# Fitting a helical minibinder to a Maribacter carbohydrate-binding fold

Tryptophans and aliphatic side chains lay among acids and bases at this site, so a partner had to cover nonpolar surface without leaving the neighboring charges cut off from water and unpaired. The target was a carbohydrate family 9 binding domain-like protein from Maribacter, and the binder was a 72-residue design with three helices. All structures and outcomes here were computed, and none was checked by experiment.

Target sequence: MKWTIYLLLLLGVFSCAEVKNKKNSQASPVSYIKDAPTLDGRAIENYWNLLDWKPIDQNWIGGPFDHDDYNGRYKIAWNEDGLYLLLEIVDNTILDKTEDPLKLWWNDDCVIVYVDEDNSGGQHRFNHNAFTYHVALDGNVVDLGVDKKPTLYNDHITSKHQTEGNTTYWEMFVKVYPGIYNDDPNIKPVVLTENKKIGFALAYADNDNSEERENLIGSVFVAGENKNKGWIDANVFGTLQLVK

Starting binder: GLDSSKSLFDEEEKEEFIERFEEFLEDFKENKSKMTDEDHKKHRAIMRFYYFNMIQEFGKEELEKLLESYRN

Each round applied its swaps to the best design so far. Below, Ile61 and residues numbered 100 or higher belong to the target, and all others belong to the binder.

## The second helix and the start of the third

Round 1 made K42Y+E57M in the second helix, where Lys42 had rested on target Leu152 and Glu57 had grazed Trp231. The predicted effect was negative. Tyr42 stayed on Leu152 and Met57 settled against Trp231, but the binder shifted, losing contact with Leu102, Leu104 and Asp138. That movement may have outweighed the added nonpolar contact.

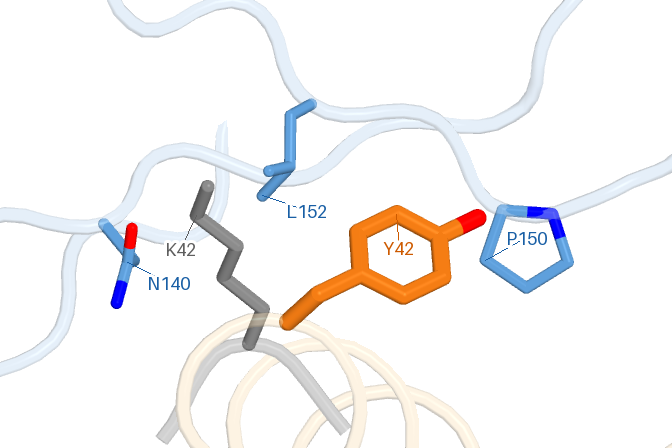
K42Y is shown near target Asn140, Pro150 and Leu152, with the old side chain gray, the new one orange and the target residues blue. Throughout, dashed lines are the polar contacts of just the one model drawn; the description keeps to bonds found in a majority of the models.

Round 2 tried K41R+K60R. Lys41 had touched target Asp138, while Lys60, in the third helix, had hydrogen-bonded to the Glu211 backbone. The pair outperformed the start in silico and was carried forward. Arg41 made only glancing contact, but Arg60 hydrogen-bonded to Asn209, lay against Glu212 and formed a salt bridge with Glu214. Arginine's broad guanidinium group can serve several partners at once, making position 60 the likelier contributor, although neither swap was tested alone.

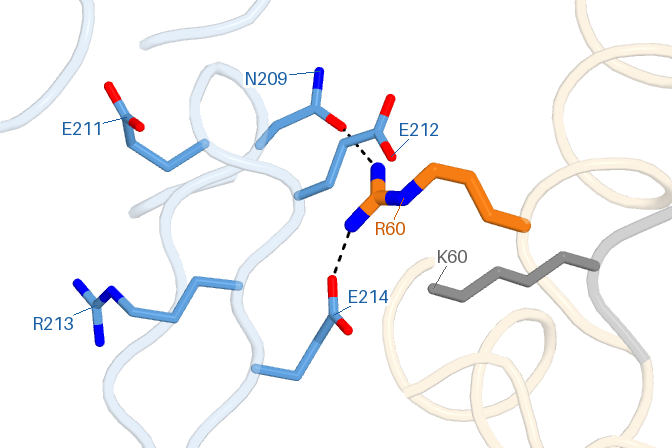
K60R is shown with target Asn209, Glu211, Glu212 and Glu214.

In round 3, Y50E+R60L replaced that arginine and a tyrosine lying on target Pro150. The predicted effect was strongly negative. Leu60 touched Trp106 and Glu212 but could not reproduce the polar bonds, and binder Arg48 traded its salt bridge with Asp108 for one with Glu214. Glu50 remained beside Pro150, where a carboxylate was probably a poor substitute for an aromatic ring.

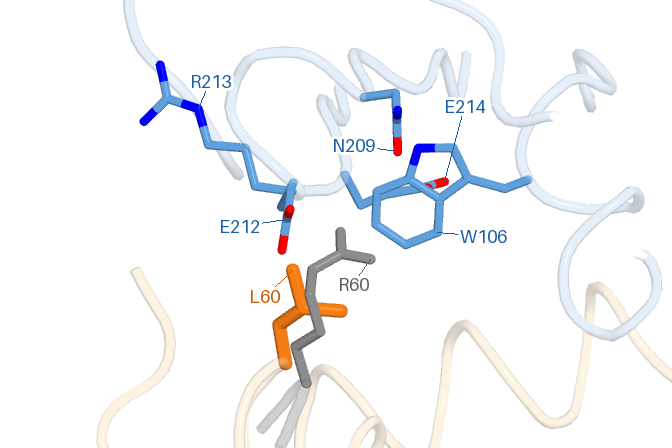
R60L is shown with target Trp106, Asn209, Glu212 and Glu214.

Round 4 combined G1F+K6R+E57N+R60K. In the best design so far, Gly1 and Lys6 had no lasting partners, Glu57 hydrogen-bonded to target Trp231, and Arg60 held Asn209 and Glu214. The variant underperformed in silico. Phe1 found no partner, Arg6 and Asn57 only brushed the surface, and Lys60 touched just Glu211. The missing polar bonds at positions 57 and 60 were a plausible cause.

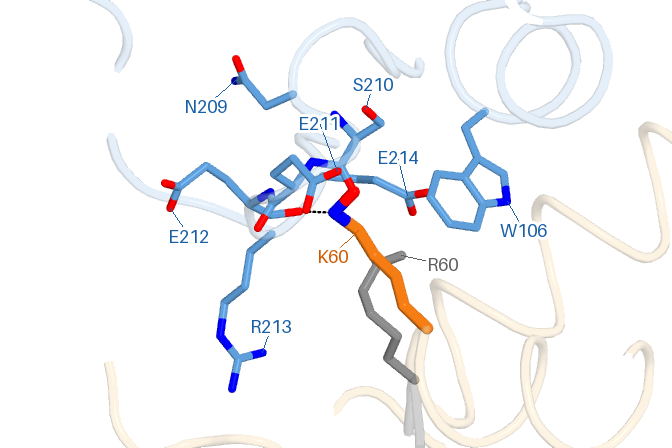
R60K is shown beside target Trp106 and the stretch from Asn209 to Glu214.

Round 5 introduced N53S+E57D+R60K+L67N, changing two neighbors of target Trp231, the arginine paired with Glu214 and an unengaged leucine. Its predicted effect was negative. Ser53 still touched Trp231 and Asn67 reached Trp106, but the shorter Asp57 lost contact and Lys60 merely skimmed Glu212 and Glu214. Conserving charge apparently did not conserve the necessary reach and geometry.

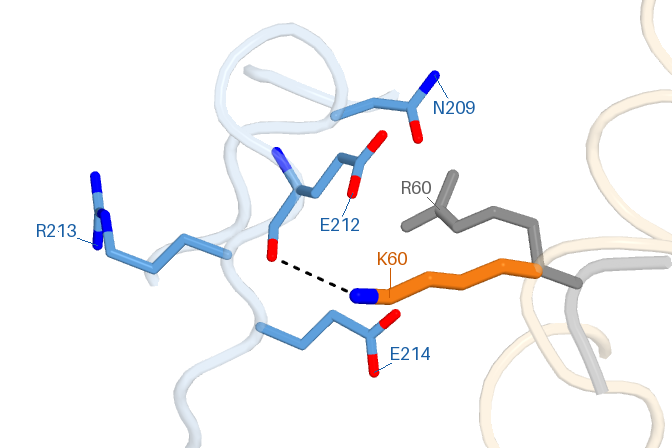
R60K is shown near target Asn209, Glu212, Arg213 and Glu214.

## The surface around target Trp105 and Trp106

Round 6 tested F9Y+E16P+I46L+R48E. Phe9 had touched target Trp231, Glu16 had paired with Lys148, and Ile46 had covered Val142 and Pro150. Arg48 had bonded to Asp108 and the Trp105 backbone. This design underperformed by a wide margin in silico. Tyr9 and Leu46 broadened their contacts, but the salt bridges from positions 16 and 48 vanished, as did that between binder Glu13 and target Arg125. Glu48 probably repelled Asp108, and proline may have distorted the first helix.

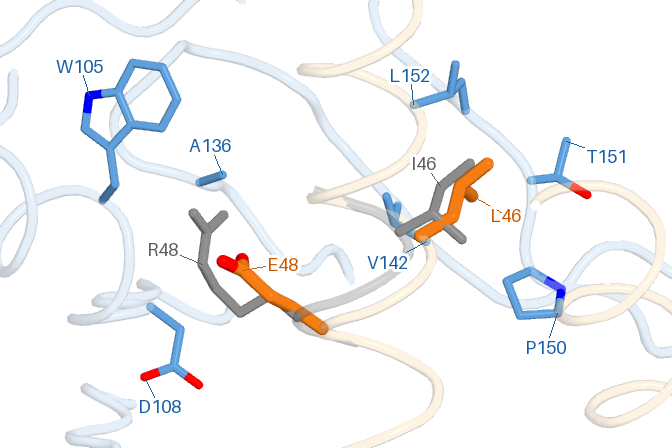
R48E and I46L are shown with target Trp105, Asp108, Val142 and Pro150.

Round 7 made F9Y+E13S+E16K+Y51F. Phe9 and Tyr51 had leaned on target Trp231 and Trp106, respectively, and the two glutamates had paired with Arg125 and Lys148. The predicted effect was roughly neutral, and the swaps were not kept. Both salt bridges disappeared as the binder shifted, while Tyr9 and Ser13 touched Phe126 and Phe51 spread across Lys103, Trp105 and Trp106. New packing may have offset the lost charge pairs.

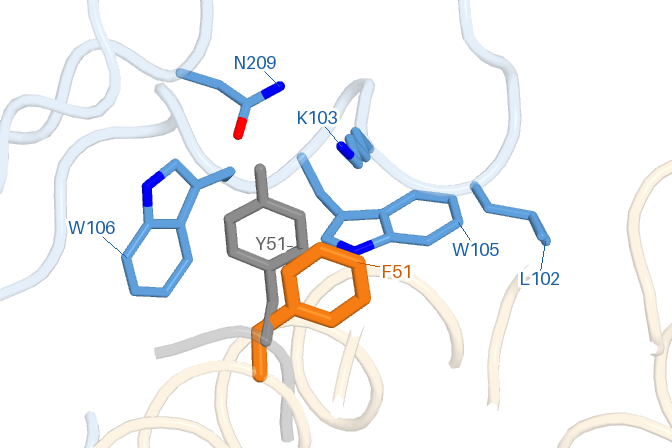
Y51F is shown with target Lys103, Trp105 and Trp106.

In round 8, R41H+Y51S replaced an arginine loosely adjoining target Asp138 and Asn140, along with the tyrosine on Trp106. The variant about matched the best design so far in silico and was set aside. In a shifted pose, His41 met Asp138 and Ser51 hydrogen-bonded to Trp105. Neither Arg41 nor a ring at position 51 therefore seemed essential.

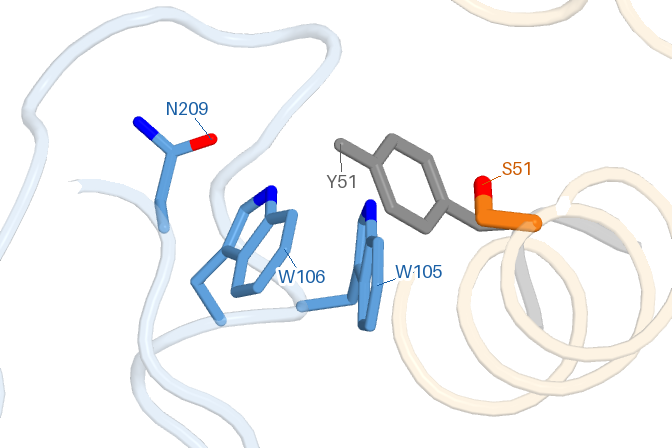
Y51S is shown with target Trp105, Trp106 and Asn209.

Round 9, R44I+Y51K, altered the side chains resting on target Trp105 and Trp106. Here the predicted effect was negative. Lys51 gained a salt bridge with Asp108, but Ile44 made no stable contact, and binder Ile46 and Phe52 parted from Val142 and Ile61, respectively. The new charge pair seemingly could not repay the lost packing.

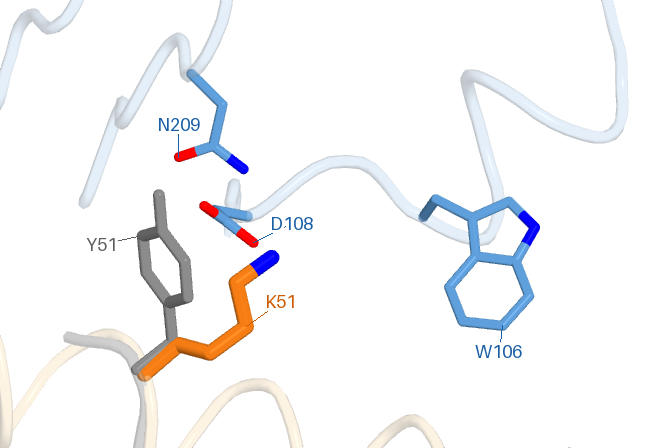
Y51K is shown with target Trp106, Asp108 and Asn209.

## The N-terminal loop and the central helical face

Round 10 tried F9L+R44N, where Phe9 had lain against target Trp231 and Arg44 against Trp105. The prediction hardly changed, and the round 2 design stayed in place. Leu9 and Asn44 kept the same partners, suggesting that smaller side chains sufficed if they still reached the tryptophans.

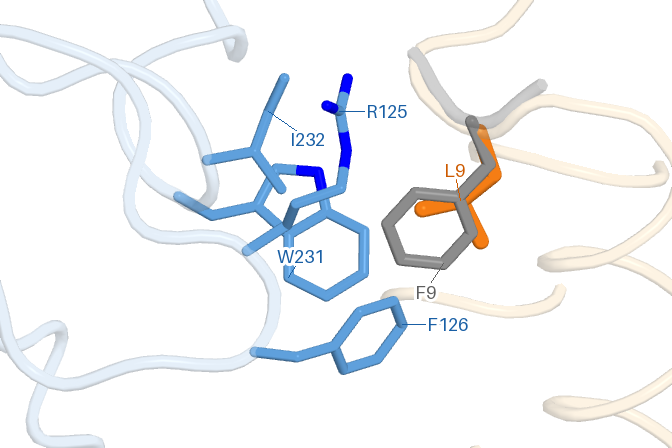
F9L is shown with target Arg125, Phe126, Trp231 and Ile232.

Round 11 applied L8I+E16L. Leu8 had touched target Lys229 and Ile232 while its backbone bonded to Arg125, and Glu16 had paired with Lys148. In silico, the variant underperformed. Ile8 kept the backbone bond but exchanged Lys229 for Trp231, and Leu16 touched Lys148 without a complementary charge. Either isoleucine's different branching or the missing salt bridge could have been responsible.

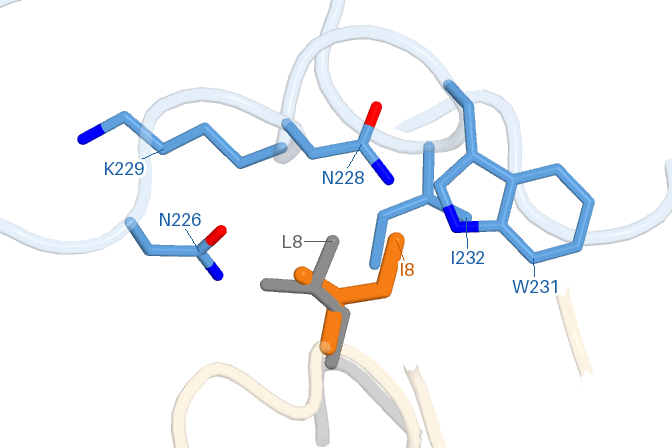
L8I is shown with target Lys229, Trp231 and Ile232.

Round 12 made K42Y+H43W at residues adjoining target Leu152 and Trp105, respectively. The predicted effect was negative. Both contacts survived and Trp43 also reached Leu102, while binder Phe52 left target Ile61. With other interactions gained elsewhere, the contacts offered no clear explanation.

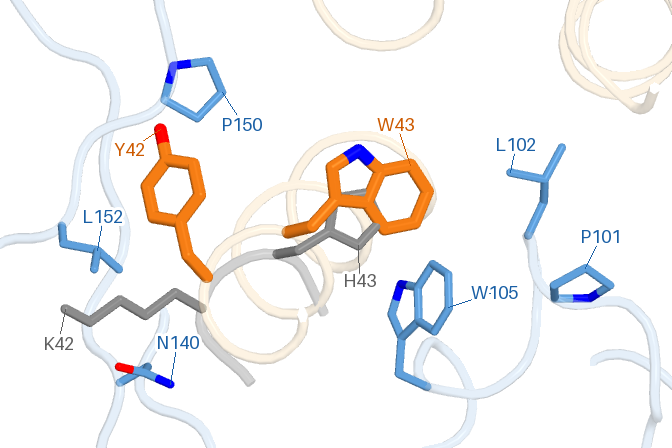
K42Y and H43W are shown with target Leu102, Trp105 and Leu152.

Round 13 combined E16W+K42M+A45V+F49R. Glu16 had paired with target Lys148, Lys42 had touched Leu152, and Ala45 had grazed Asn140 and Val142. Phe49 had nestled among His134, Val142, Leu144, Pro150 and Trp231. The combination heavily underperformed in silico. Trp16, Met42 and Val45 all made contact, and Arg49 bonded to Asp143 and the Thr132 and Val142 backbones. However, it lost Leu144 and Trp231, and the binder moved. Burying a charge in a largely nonpolar pocket was probably costly, though the other swaps may have contributed.

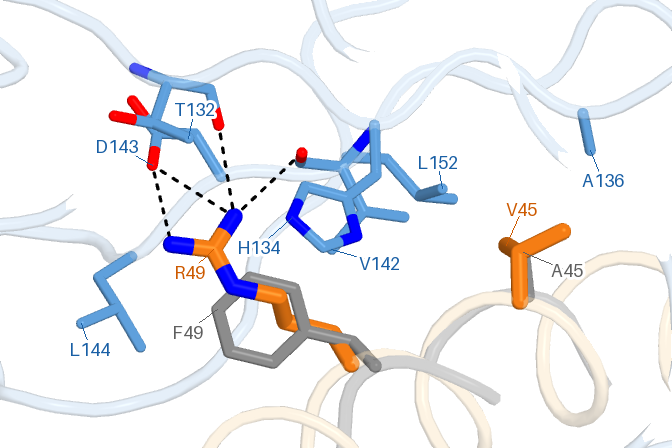
F49R and A45V are shown with target His134, Ala136, Val142, Asp143 and Leu144.

## The edges near target Glu214 and Trp231

In round 14, K42Y+R60Y replaced the lysine on target Leu152 and the arginine linking Asn209 and Glu214. A large negative effect was predicted. Tyr42 retained Leu152, whereas Tyr60 had no consistent partner. Since the other designs containing K42Y had suffered less, losing Arg60 probably accounted for the steeper decline.

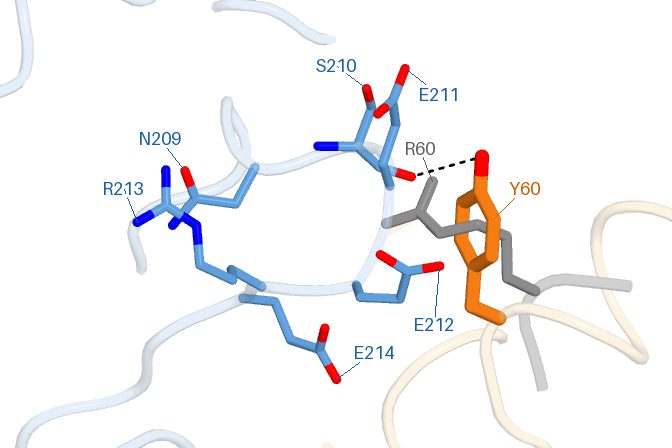
R60Y is shown beside the target stretch from Asn209 to Glu214.

Round 15 tested R20M+I46K+R48A+E57L. Arg20 had bonded to the target Asp147 backbone, Arg48 to Asp108 and the Trp105 backbone, and Glu57 to Trp231, while Ile46 had covered Val142 and Pro150. The design underperformed in silico. Met20 and Ala48 scarcely reached the target, Lys46 kept only Pro150, and Leu57 touched Trp231 without a hydrogen bond. The cost was plausibly spread over these losses.

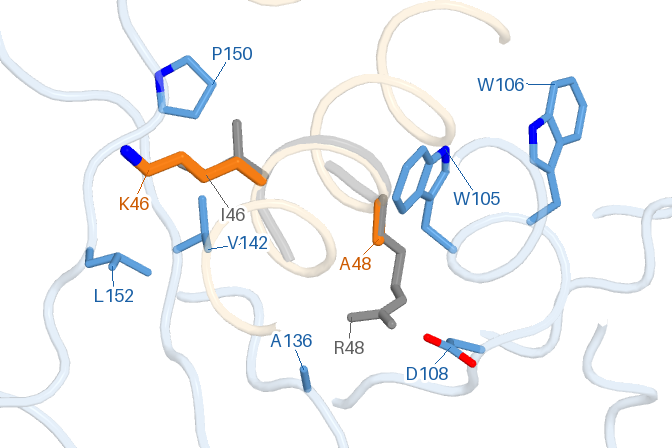
R48A and I46K are shown with target Trp105, Asp108, Val142 and Pro150.

Round 16 introduced K6N+L8F+Y51R+N53Y. Lys6 had been unengaged, Leu8 had rested on target Lys229 and Ile232, Tyr51 on Trp106, and Asn53 on Trp231. The predicted effect was positive, and all four swaps were kept. The Asn6 backbone hydrogen-bonded to Asn226, and Phe8 added Asn226, Asn228 and Trp231 to leucine's contacts. Arg51 hydrogen-bonded to Asn209, as did Tyr53 to His134 while staying against Trp231. Fuller aromatic packing and the new polar bonds probably helped, but no swap was isolated.

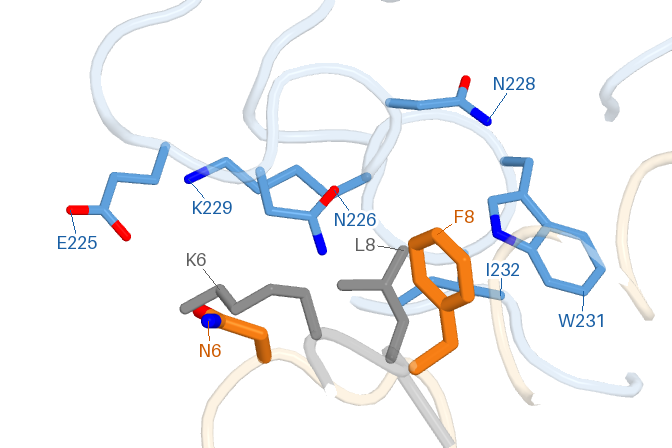
L8F and K6N are shown with target Asn226, Asn228, Lys229, Trp231 and Ile232.

## The interface as a whole

The best design overall came from round 16 and differed from the start by K6N+L8F+K41R+Y51R+N53Y+K60R. Its interface was predicted with confidence.

Final binder: GLDSSNSFFDEEEKEEFIERFEEFLEDFKENKSKMTDEDHRKHRAIMRFYRFYMIQEFGREELEKLLESYRN

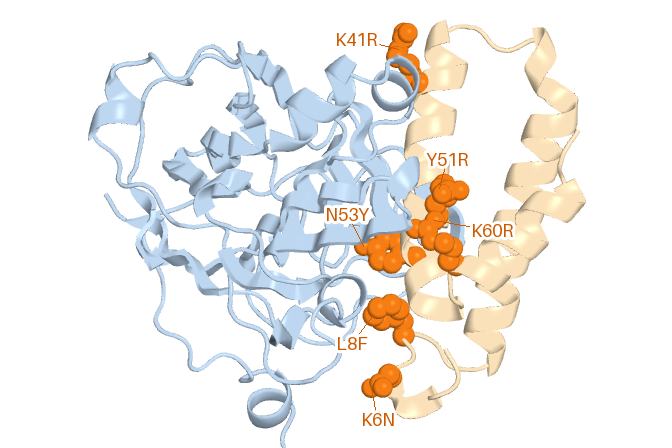
The final complex is shown with the target pale blue, the binder pale orange and the side chains that differ from the start as orange spheres.

Because swaps always came in groups, the preferences at single positions remained inferences. The predictions favored a nonpolar center, with binder Phe49 in the pocket around target Val142, Leu144 and Trp231, Ile46 and Tyr50 against Pro150, and Phe52 on Ile61 and Leu216. Aromatic side chains at positions 8 and 53 appeared to suit the surroundings of Trp231.

Around that center, they favored arginine at position 60 for Glu214 and at position 48 for Asp108. Positions 9, 41 and 44 tolerated some change, as did position 51, where arginine could reach Asn209. The choices to avoid, judging by the designs with poorer predictions, were charges at positions 46, 49 or 50, replacement of Arg48 or Arg60, tyrosine at position 42 and proline within the first helix.